The starting design is a 94-residue helical minibinder against a DNA-binding HTH domain-containing protein from Acidobacteriota. Its second and third helices lie across a hydrophobic patch on the target, bordered mostly by acidic side chains.

Target sequence: MQMRARLEALIDEMLDGQIMLDEALAEFEKLYIQKALSRHKDHLSRTANILGIHRNTLSKRVSTYRKQETPVRPAKRSGRKYLKKD

Starting binder: SLEEEYRILERFREEMERLLERADRRVLRAVREGGSPRETIEFLNELFRESESAIRSYIRRVSNKSTRQQGISAFVELSVIILFYIELFEEMTQ

A model of the two together, with the target as the first chain:
């Protein structure tokens, strides 16, 4: 019963943050897809069928989400390695 | 550069964490001391206004789509928690 009001309040905050519609949709899509994958043990073909989208579309989305977790540049551990080796 | 935008993302995440810590401390104080629920809600709304200003600045400074989306995710996480706290104290005014 309160779920609609909670969603509307979150939307209000996103609008106040001047988040663009395509960005709000992308965030919702990401969360929806990630939840669906979790429910189906990351089976791409089954999840795509359940979501009503092509598996290639789902695969592209998943690749995008994984890239969002990649560091901007590779971690440099040389100072730590140097200290540890001597 | 991408490295600069990643540093902006890191600072933005830290700011969201600091806002959450302030919300947590105020909520705990209100629960322990029985403070006015309306004053607590007003404080939480002030934190929203700060977070809204922060995300608007972040979006202007970050052009990489993936980096922008990571900041938006952090903002949404904070917003959900603060909304939960506001709901909690709104029920106490009834």
């Amino acid at each position: 019963m309160q779920m609609r009001a909670r969603l509307e309040a979150l939307i209000d905050e996103m609008l106040d943050g001047q988040i663009m519609l395509d960005e709000a949709l992308a965030e919702f899509e990401k969360l929806y897809i990630q939840k669906a994958l979790s429910r189906h043990k990351d089976h791409l073909s089954r999840t795509a069928n359940i979501l009503g989208i092509h598996r290639n579309t789902l695969s592209k989305r998943v690749s995008t989400y994984r890239k969002q977790e990649t560091p901007v540049r590779p971690a440099k551990r040389s100072g730590r390695k140097y200290l540890k080796k001597d | 550069s991408l490295e600069e935008e990643y540093r902006i993302l890191e600072r933005f995440r830290e700011e969201m964490e600091r806002l959450l810590e302030r919300a947590d401390r105020r909520v705990l104080r209100a629960v322990r001391e029985g403070g006015s629920p309306r004053e607590t809600i007003e404080f939480l709304n002030e934190l929203f206004r700060e977070s809204e200003s922060a995300i608007r600045s972040y979006i202007r400074r970050v052009s990489n789509k993936s980096t922008r989306q990571q900041g938006i995710s952090a903002f949404v996480e904070l917003s959900v928690i603060i909304l939960f706290y506001i709901e909690l104290f709104e029920e106490m005014t009834q």

All structures and binding changes here come from computation, not measurement. Each mutant is built on the current lead, initially this starting design.

## Mutant 1: Q69H

Binder Gln69, on helix 3, hydrogen-bonds to target Glu27 and the Glu23 backbone, and rests against target Gln68. The Q69H variant is predicted to be a weaker binder than the current lead. The model cannot place it reliably, so disruption of those hydrogen bonds is only a possible explanation.

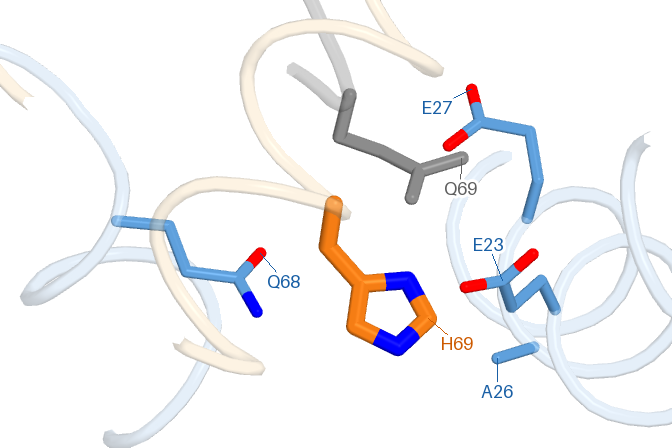
Q69H near target Glu23, Glu27 and Gln68, with the old side chain gray, the new one orange and target residues blue. Throughout, dashed lines are the polar contacts of just the one model drawn; the text counts only contacts that most of the models share.

## Mutant 2: F48V+I55W

On binder helix 2, Phe48 leans on target Glu13 and Ile55 covers target Gly17. Swapping in F48V+I55W is expected to leave a much weaker binder. No dependable structure emerges. Tryptophan may be too bulky so near the target's backbone, but its effect cannot be separated from valine's.

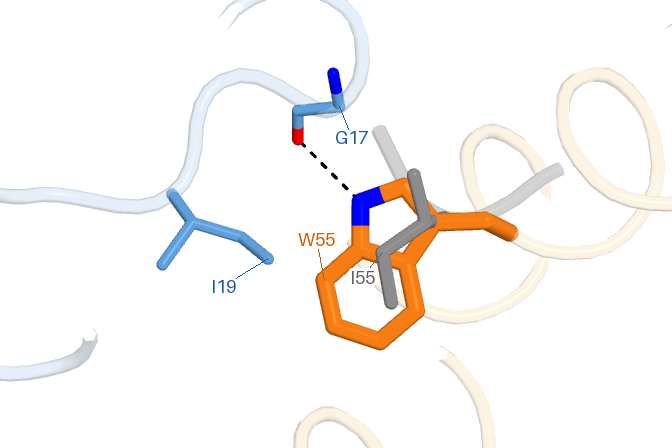
I55W beside target Gly17 and Ile19.

## Mutant 3: L2E+S66R

Binder Leu2, on helix 1, has no consistent partner, while Ser66 on helix 3 grazes target Lys67 and Gln68. With L2E+S66R, the binder likely ranks alongside the current lead, which stays. Glu2 remains unengaged, Arg66 lies against target Lys67, and binder Val76 loses touch with target Leu10. These changes may offset one another or simply matter little.

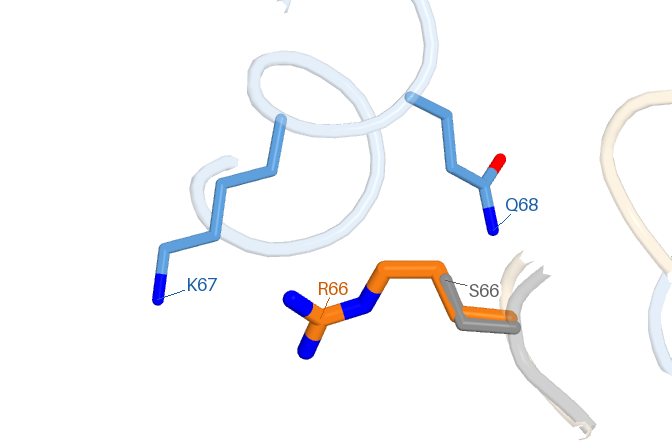
S66R near target Lys67 and Gln68, with the old binder overlaid on the new pose.

## Mutant 4: S73R+E87N

Both positions are on binder helix 3: Ser73 hydrogen-bonds to target Glu27, and Glu87 forms a salt bridge with target Arg6. The S73R+E87N variant is computed to bind far more weakly than the current lead. Its placement is uncertain, though crowding at position 73 and loss of the charge pair are both plausible causes.

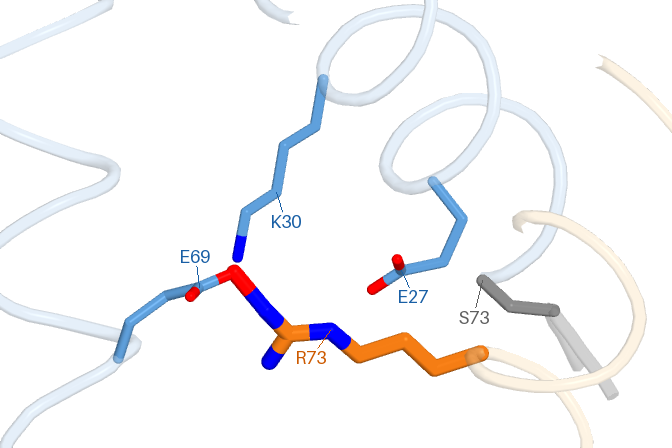
S73R among target Glu27, Lys30 and Glu69.

## Mutant 5: S66Q+R68H

Binder Ser66 sits at the interface's fringe, while its helix 3 neighbor Arg68 pairs with target Glu23. Introducing S66Q+R68H is predicted to weaken binding sharply. There is no trustworthy complex to inspect, but a shorter, mostly neutral histidine would struggle to keep that salt bridge. Gln66 could also contribute.

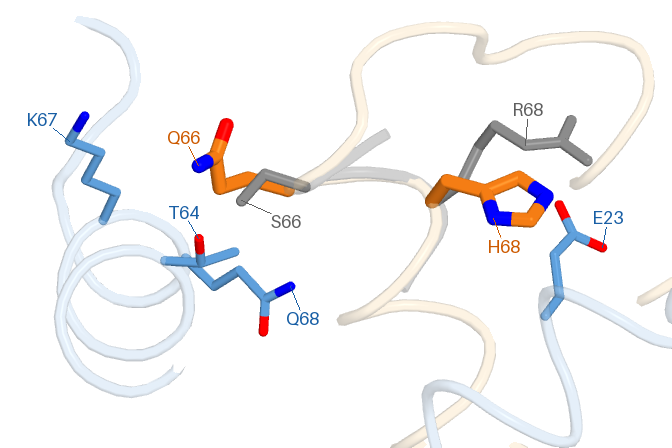
S66Q+R68H overlaid on the earlier design's pose, near target Glu23, Lys67 and Gln68.

## Mutant 6: L28D+E52R

Binder Leu28, on helix 1, makes no lasting contact. Glu52, on helix 2, touches target Asp16 and holds its negative charge close to both that residue and target Glu13. With L28D+E52R, the binder likely ranks above the current lead, and both mutations carry forward.

Arg52 now forms salt bridges with both acids, while Asp28 hydrogen-bonds to target Tyr82. Binder Val31, Val76 and Phe84 also pick up target Tyr82, Glu27 and Leu83, respectively. Relief of charge repulsion is a reasonable explanation, although the new contacts near the target's C-terminus may share the credit.

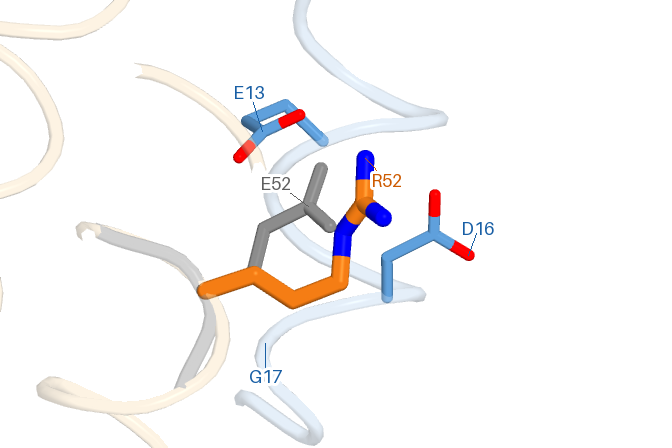
E52R by target Glu13 and Asp16, with the old binder overlaid on the new pose.

## Mutant 7: L20E+Q69H

In the current lead, Leu20 on helix 1 touches target Arg80, and Gln69 hydrogen-bonds to the backbone of target Glu23. The L20E+Q69H variant shows about the same predicted binding and is not kept.

Glu20 disengages, and binder Arg13 loses its bond to the target's Gln68 backbone. His69, however, nestles against target Ala26, Glu27 and Lys30, hydrogen-bonding to Glu27 and Gln68. Since Q69H alone hurt the starting design, its effect seems to depend on the surrounding sequence.

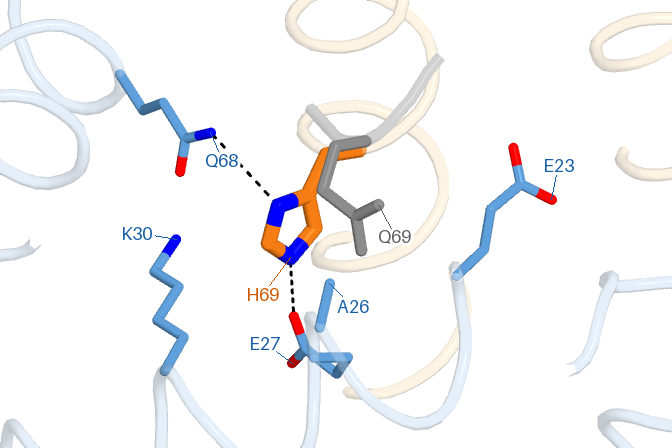
Q69H among target Ala26, Glu27, Lys30 and Gln68.

## Mutant 8: R13E+R52H

Binder Arg13, on helix 1, hydrogen-bonds to target Thr70 and the Gln68 backbone, and Arg52 bridges target Glu13 and Asp16. Swapping in R13E+R52H is expected to leave an equally good binder, so the lead is unchanged.

The binder's new Glu13 only brushes target Arg73. His52 hydrogen-bonds to target Glu13 and still touches Asp16, while binder Asp28 gains a salt bridge to target Lys81. A neutral donor may be enough at position 52, or the new bridge may mask a loss.

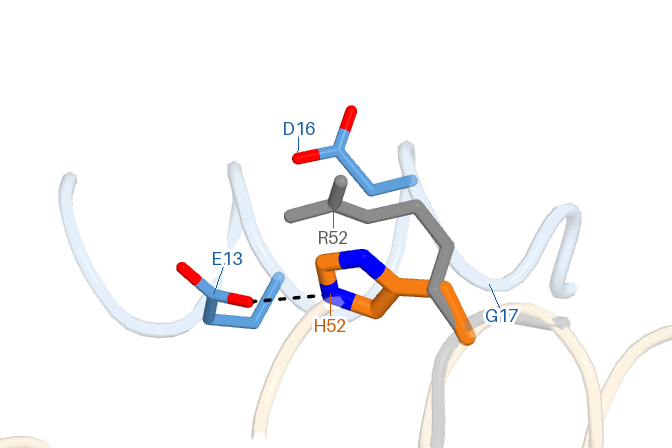
R52H facing target Glu13 and Asp16.

## Mutant 9: I59L

Binder Ile59, on helix 2, sits against Ile19 in a target loop. With I59L, the binder likely outranks the current lead, and it takes over that role. Leu59 keeps the same partner, binder Ile72 gains contact with target Glu27, and binder Gln69 loses its bond to the target's Glu23 backbone. Moving the side chain's branch outward may improve the fit or favor the helix, but the contacts alone don't explain the gain.

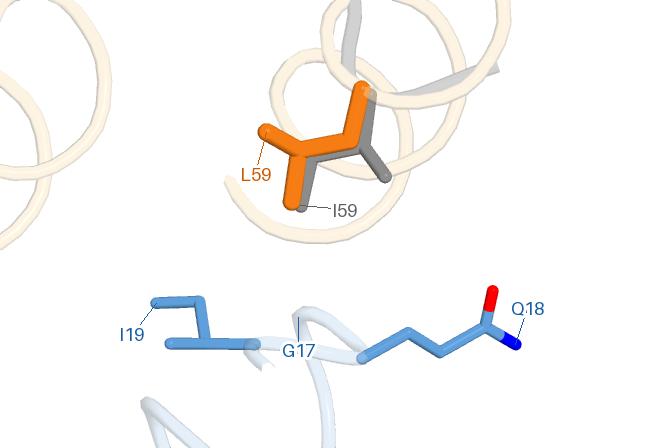
I59L beside target Gly17, Gln18 and Ile19.

## Mutant 10: E21Y+E90W

Neither binder Glu21 on helix 1 nor Glu90 on helix 3 engages the target consistently. The E21Y+E90W variant is modelled as a weaker binder than the current lead. Neither aromatic ring finds a partner, and the contacts offer no clear reason for the decline.

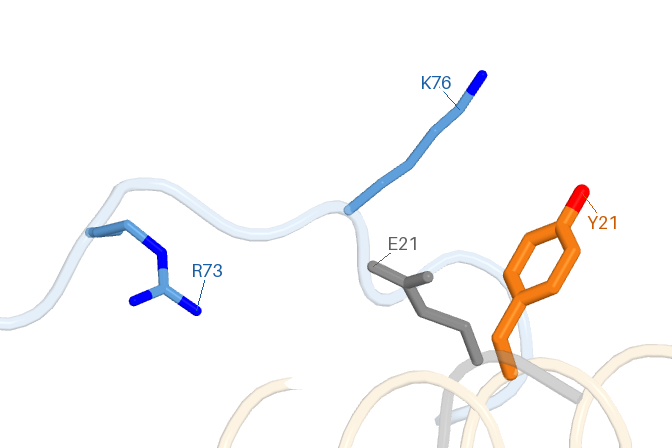
E21Y with target Arg73 and Lys76.

## Mutant 11: E87T

This mutation alters only binder Glu87, the salt-bridge partner of target Arg6. Substituting threonine is predicted to weaken binding. Thr87 still touches Arg6 but cannot pair with its charge, and binder Val76 slips off target Leu10. That suggests the carboxylate matters here.

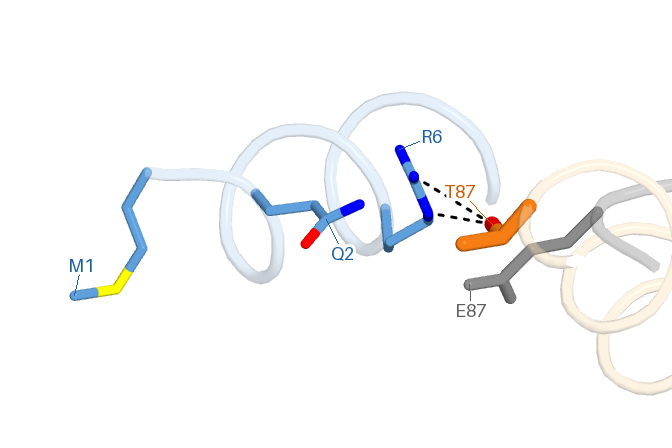
E87T near target Met1, Gln2 and Arg6.

## Mutant 12: S73Y+S79H

On binder helix 3, Ser73 now hydrogen-bonds to target Glu27 and Lys30, while Ser79 skims target Leu10 and Glu13. With S73Y+S79H, the binder likely falls far below the current lead. Tyr73 presses on the same two residues without the hydrogen bonds, and His79 meets target Glu13. Lost polar bonding, added bulk or both could be responsible.

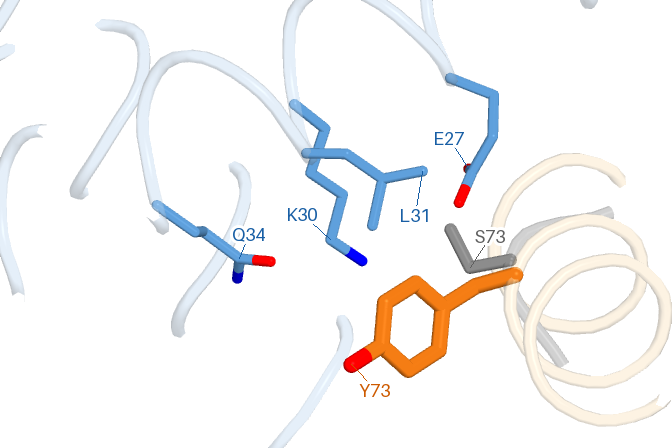
S73Y among target Glu27, Lys30, Leu31 and Gln34.

## Mutant 13: L20F+E87R

Binder Leu20 rests on target Arg80, and Glu87 pairs with target Arg6. The L20F+E87R variant is computed to be a much weaker binder than the current lead. Phe20 shifts to target Arg77 and Gly79. Arg87 hydrogen-bonds to target Gln2 but puts a positive charge beside Arg6. That repulsion probably hurts, though Phe20 may add to the cost.

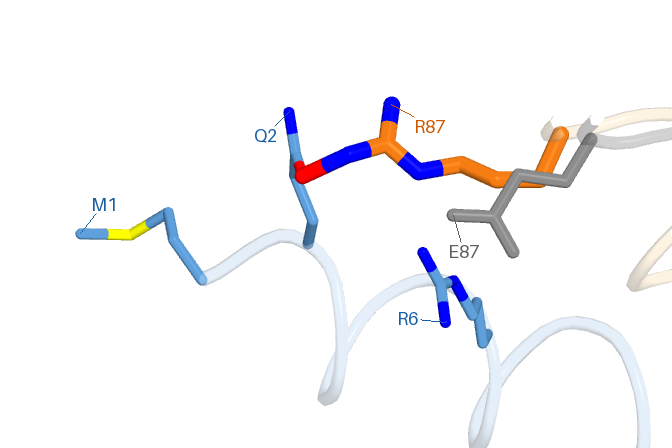
E87R near target Gln2 and Arg6.

## Mutant 14: D28S+R56Q

Binder Asp28 touches target Ser78 in the current lead. Arg56, on helix 2, hydrogen-bonds to the target's Asp16 backbone and lies along Gly17 and Gln18. Swapping in D28S+R56Q is expected to give a weaker binder.

Gln56 preserves arginine's contacts, whereas Ser28 disengages and binder Val76 loses target Leu10. The cause could be those losses or the removal of positive charge near an acidic surface.

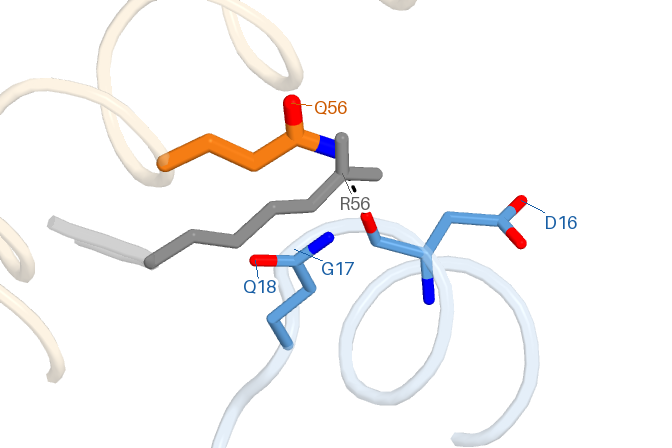
R56Q along target Asp16, Gly17 and Gln18.

## Mutant 15: E87M

Here methionine replaces binder Glu87 opposite target Arg6. With E87M, the binder likely ranks far below the current lead. Met87 reaches Arg6 without forming a salt bridge, and binder Val76 again parts from target Leu10. A side chain of similar length apparently cannot substitute for the charge.

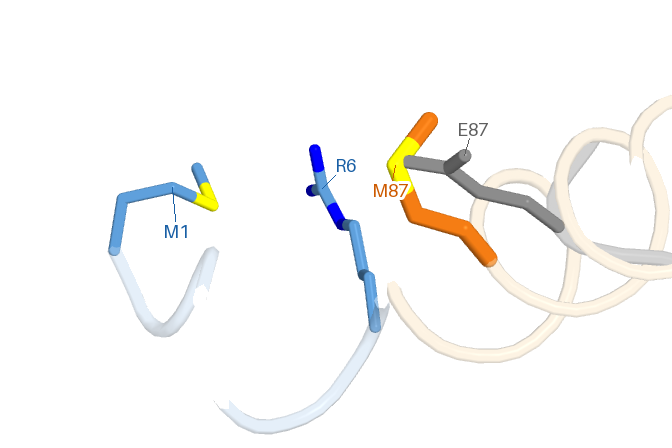
E87M beside target Met1 and Arg6.

## Mutant 16: F48R+F84A

Binder Phe48 lies against target Glu13, and Phe84 on helix 3 touches target Leu83. The F48R+F84A variant is predicted to bind more strongly than the current lead, and both mutations are kept.

Arg48 forms a salt bridge with target Glu13, while Ala84 retains phenylalanine's partner. Binder Ser79 and Ile81 settle against target Glu13 and Arg80, respectively. Arginine plausibly suits the acidic patch better than an aromatic ring, and alanine may allow a closer approach, but neither was tried alone.

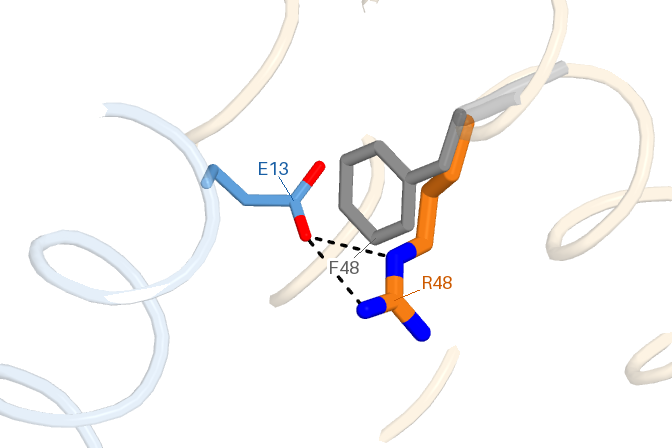
F48R facing target Glu13.

## What the predictions favor

The best design overall is mutant 16, which carries L28D+F48R+E52R+I59L+F84A and is predicted to bind far better than the start.

Final binder: SLEEEYRILERFREEMERLLERADRRVDRAVREGGSPRETIEFLNELRRESRSAIRSYLRRVSNKSTRQQGISAFVELSVIILAYIELFEEMTQ

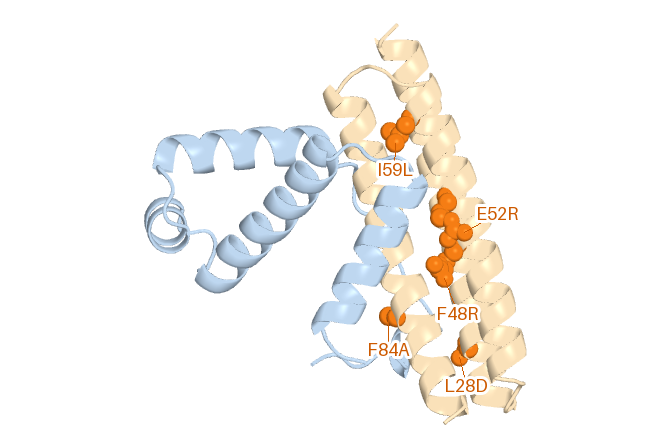
The final complex, with the target pale blue, the binder pale orange and side chains that differ from the start as orange spheres.

The predictions favor a hydrophobic center with a charge-matched rim. Binder Ile55, Leu59, Ile72, Phe75, Val76, Val80 and Leu83 cover the patch around target Leu10, Met14, Gly17 and Ile19, with leucine preferred over isoleucine at 59. Most of those positions were never varied. Binder Asp24, Asp28 and Tyr85 extend the modelled interface onto the target's C-terminal stretch.

At the rim, the clearest preference is for binder Glu87 opposite target Arg6. Evidence from paired mutations also favors arginine at 48 and a positive or hydrogen-bond-donating residue at 52, facing the target's Glu13 and Asp16 patch. It likewise supports keeping binder Arg68 for target Glu23, and small, polar Ser73 for target Glu27 and Lys30.

The predictions argue against like charges facing each other and against uncharged replacements at binder position 87. Less certainly, they disfavor bulky residues at 55, 73 and 79, and aromatics at 21 and 90, where the rings find nothing to hold.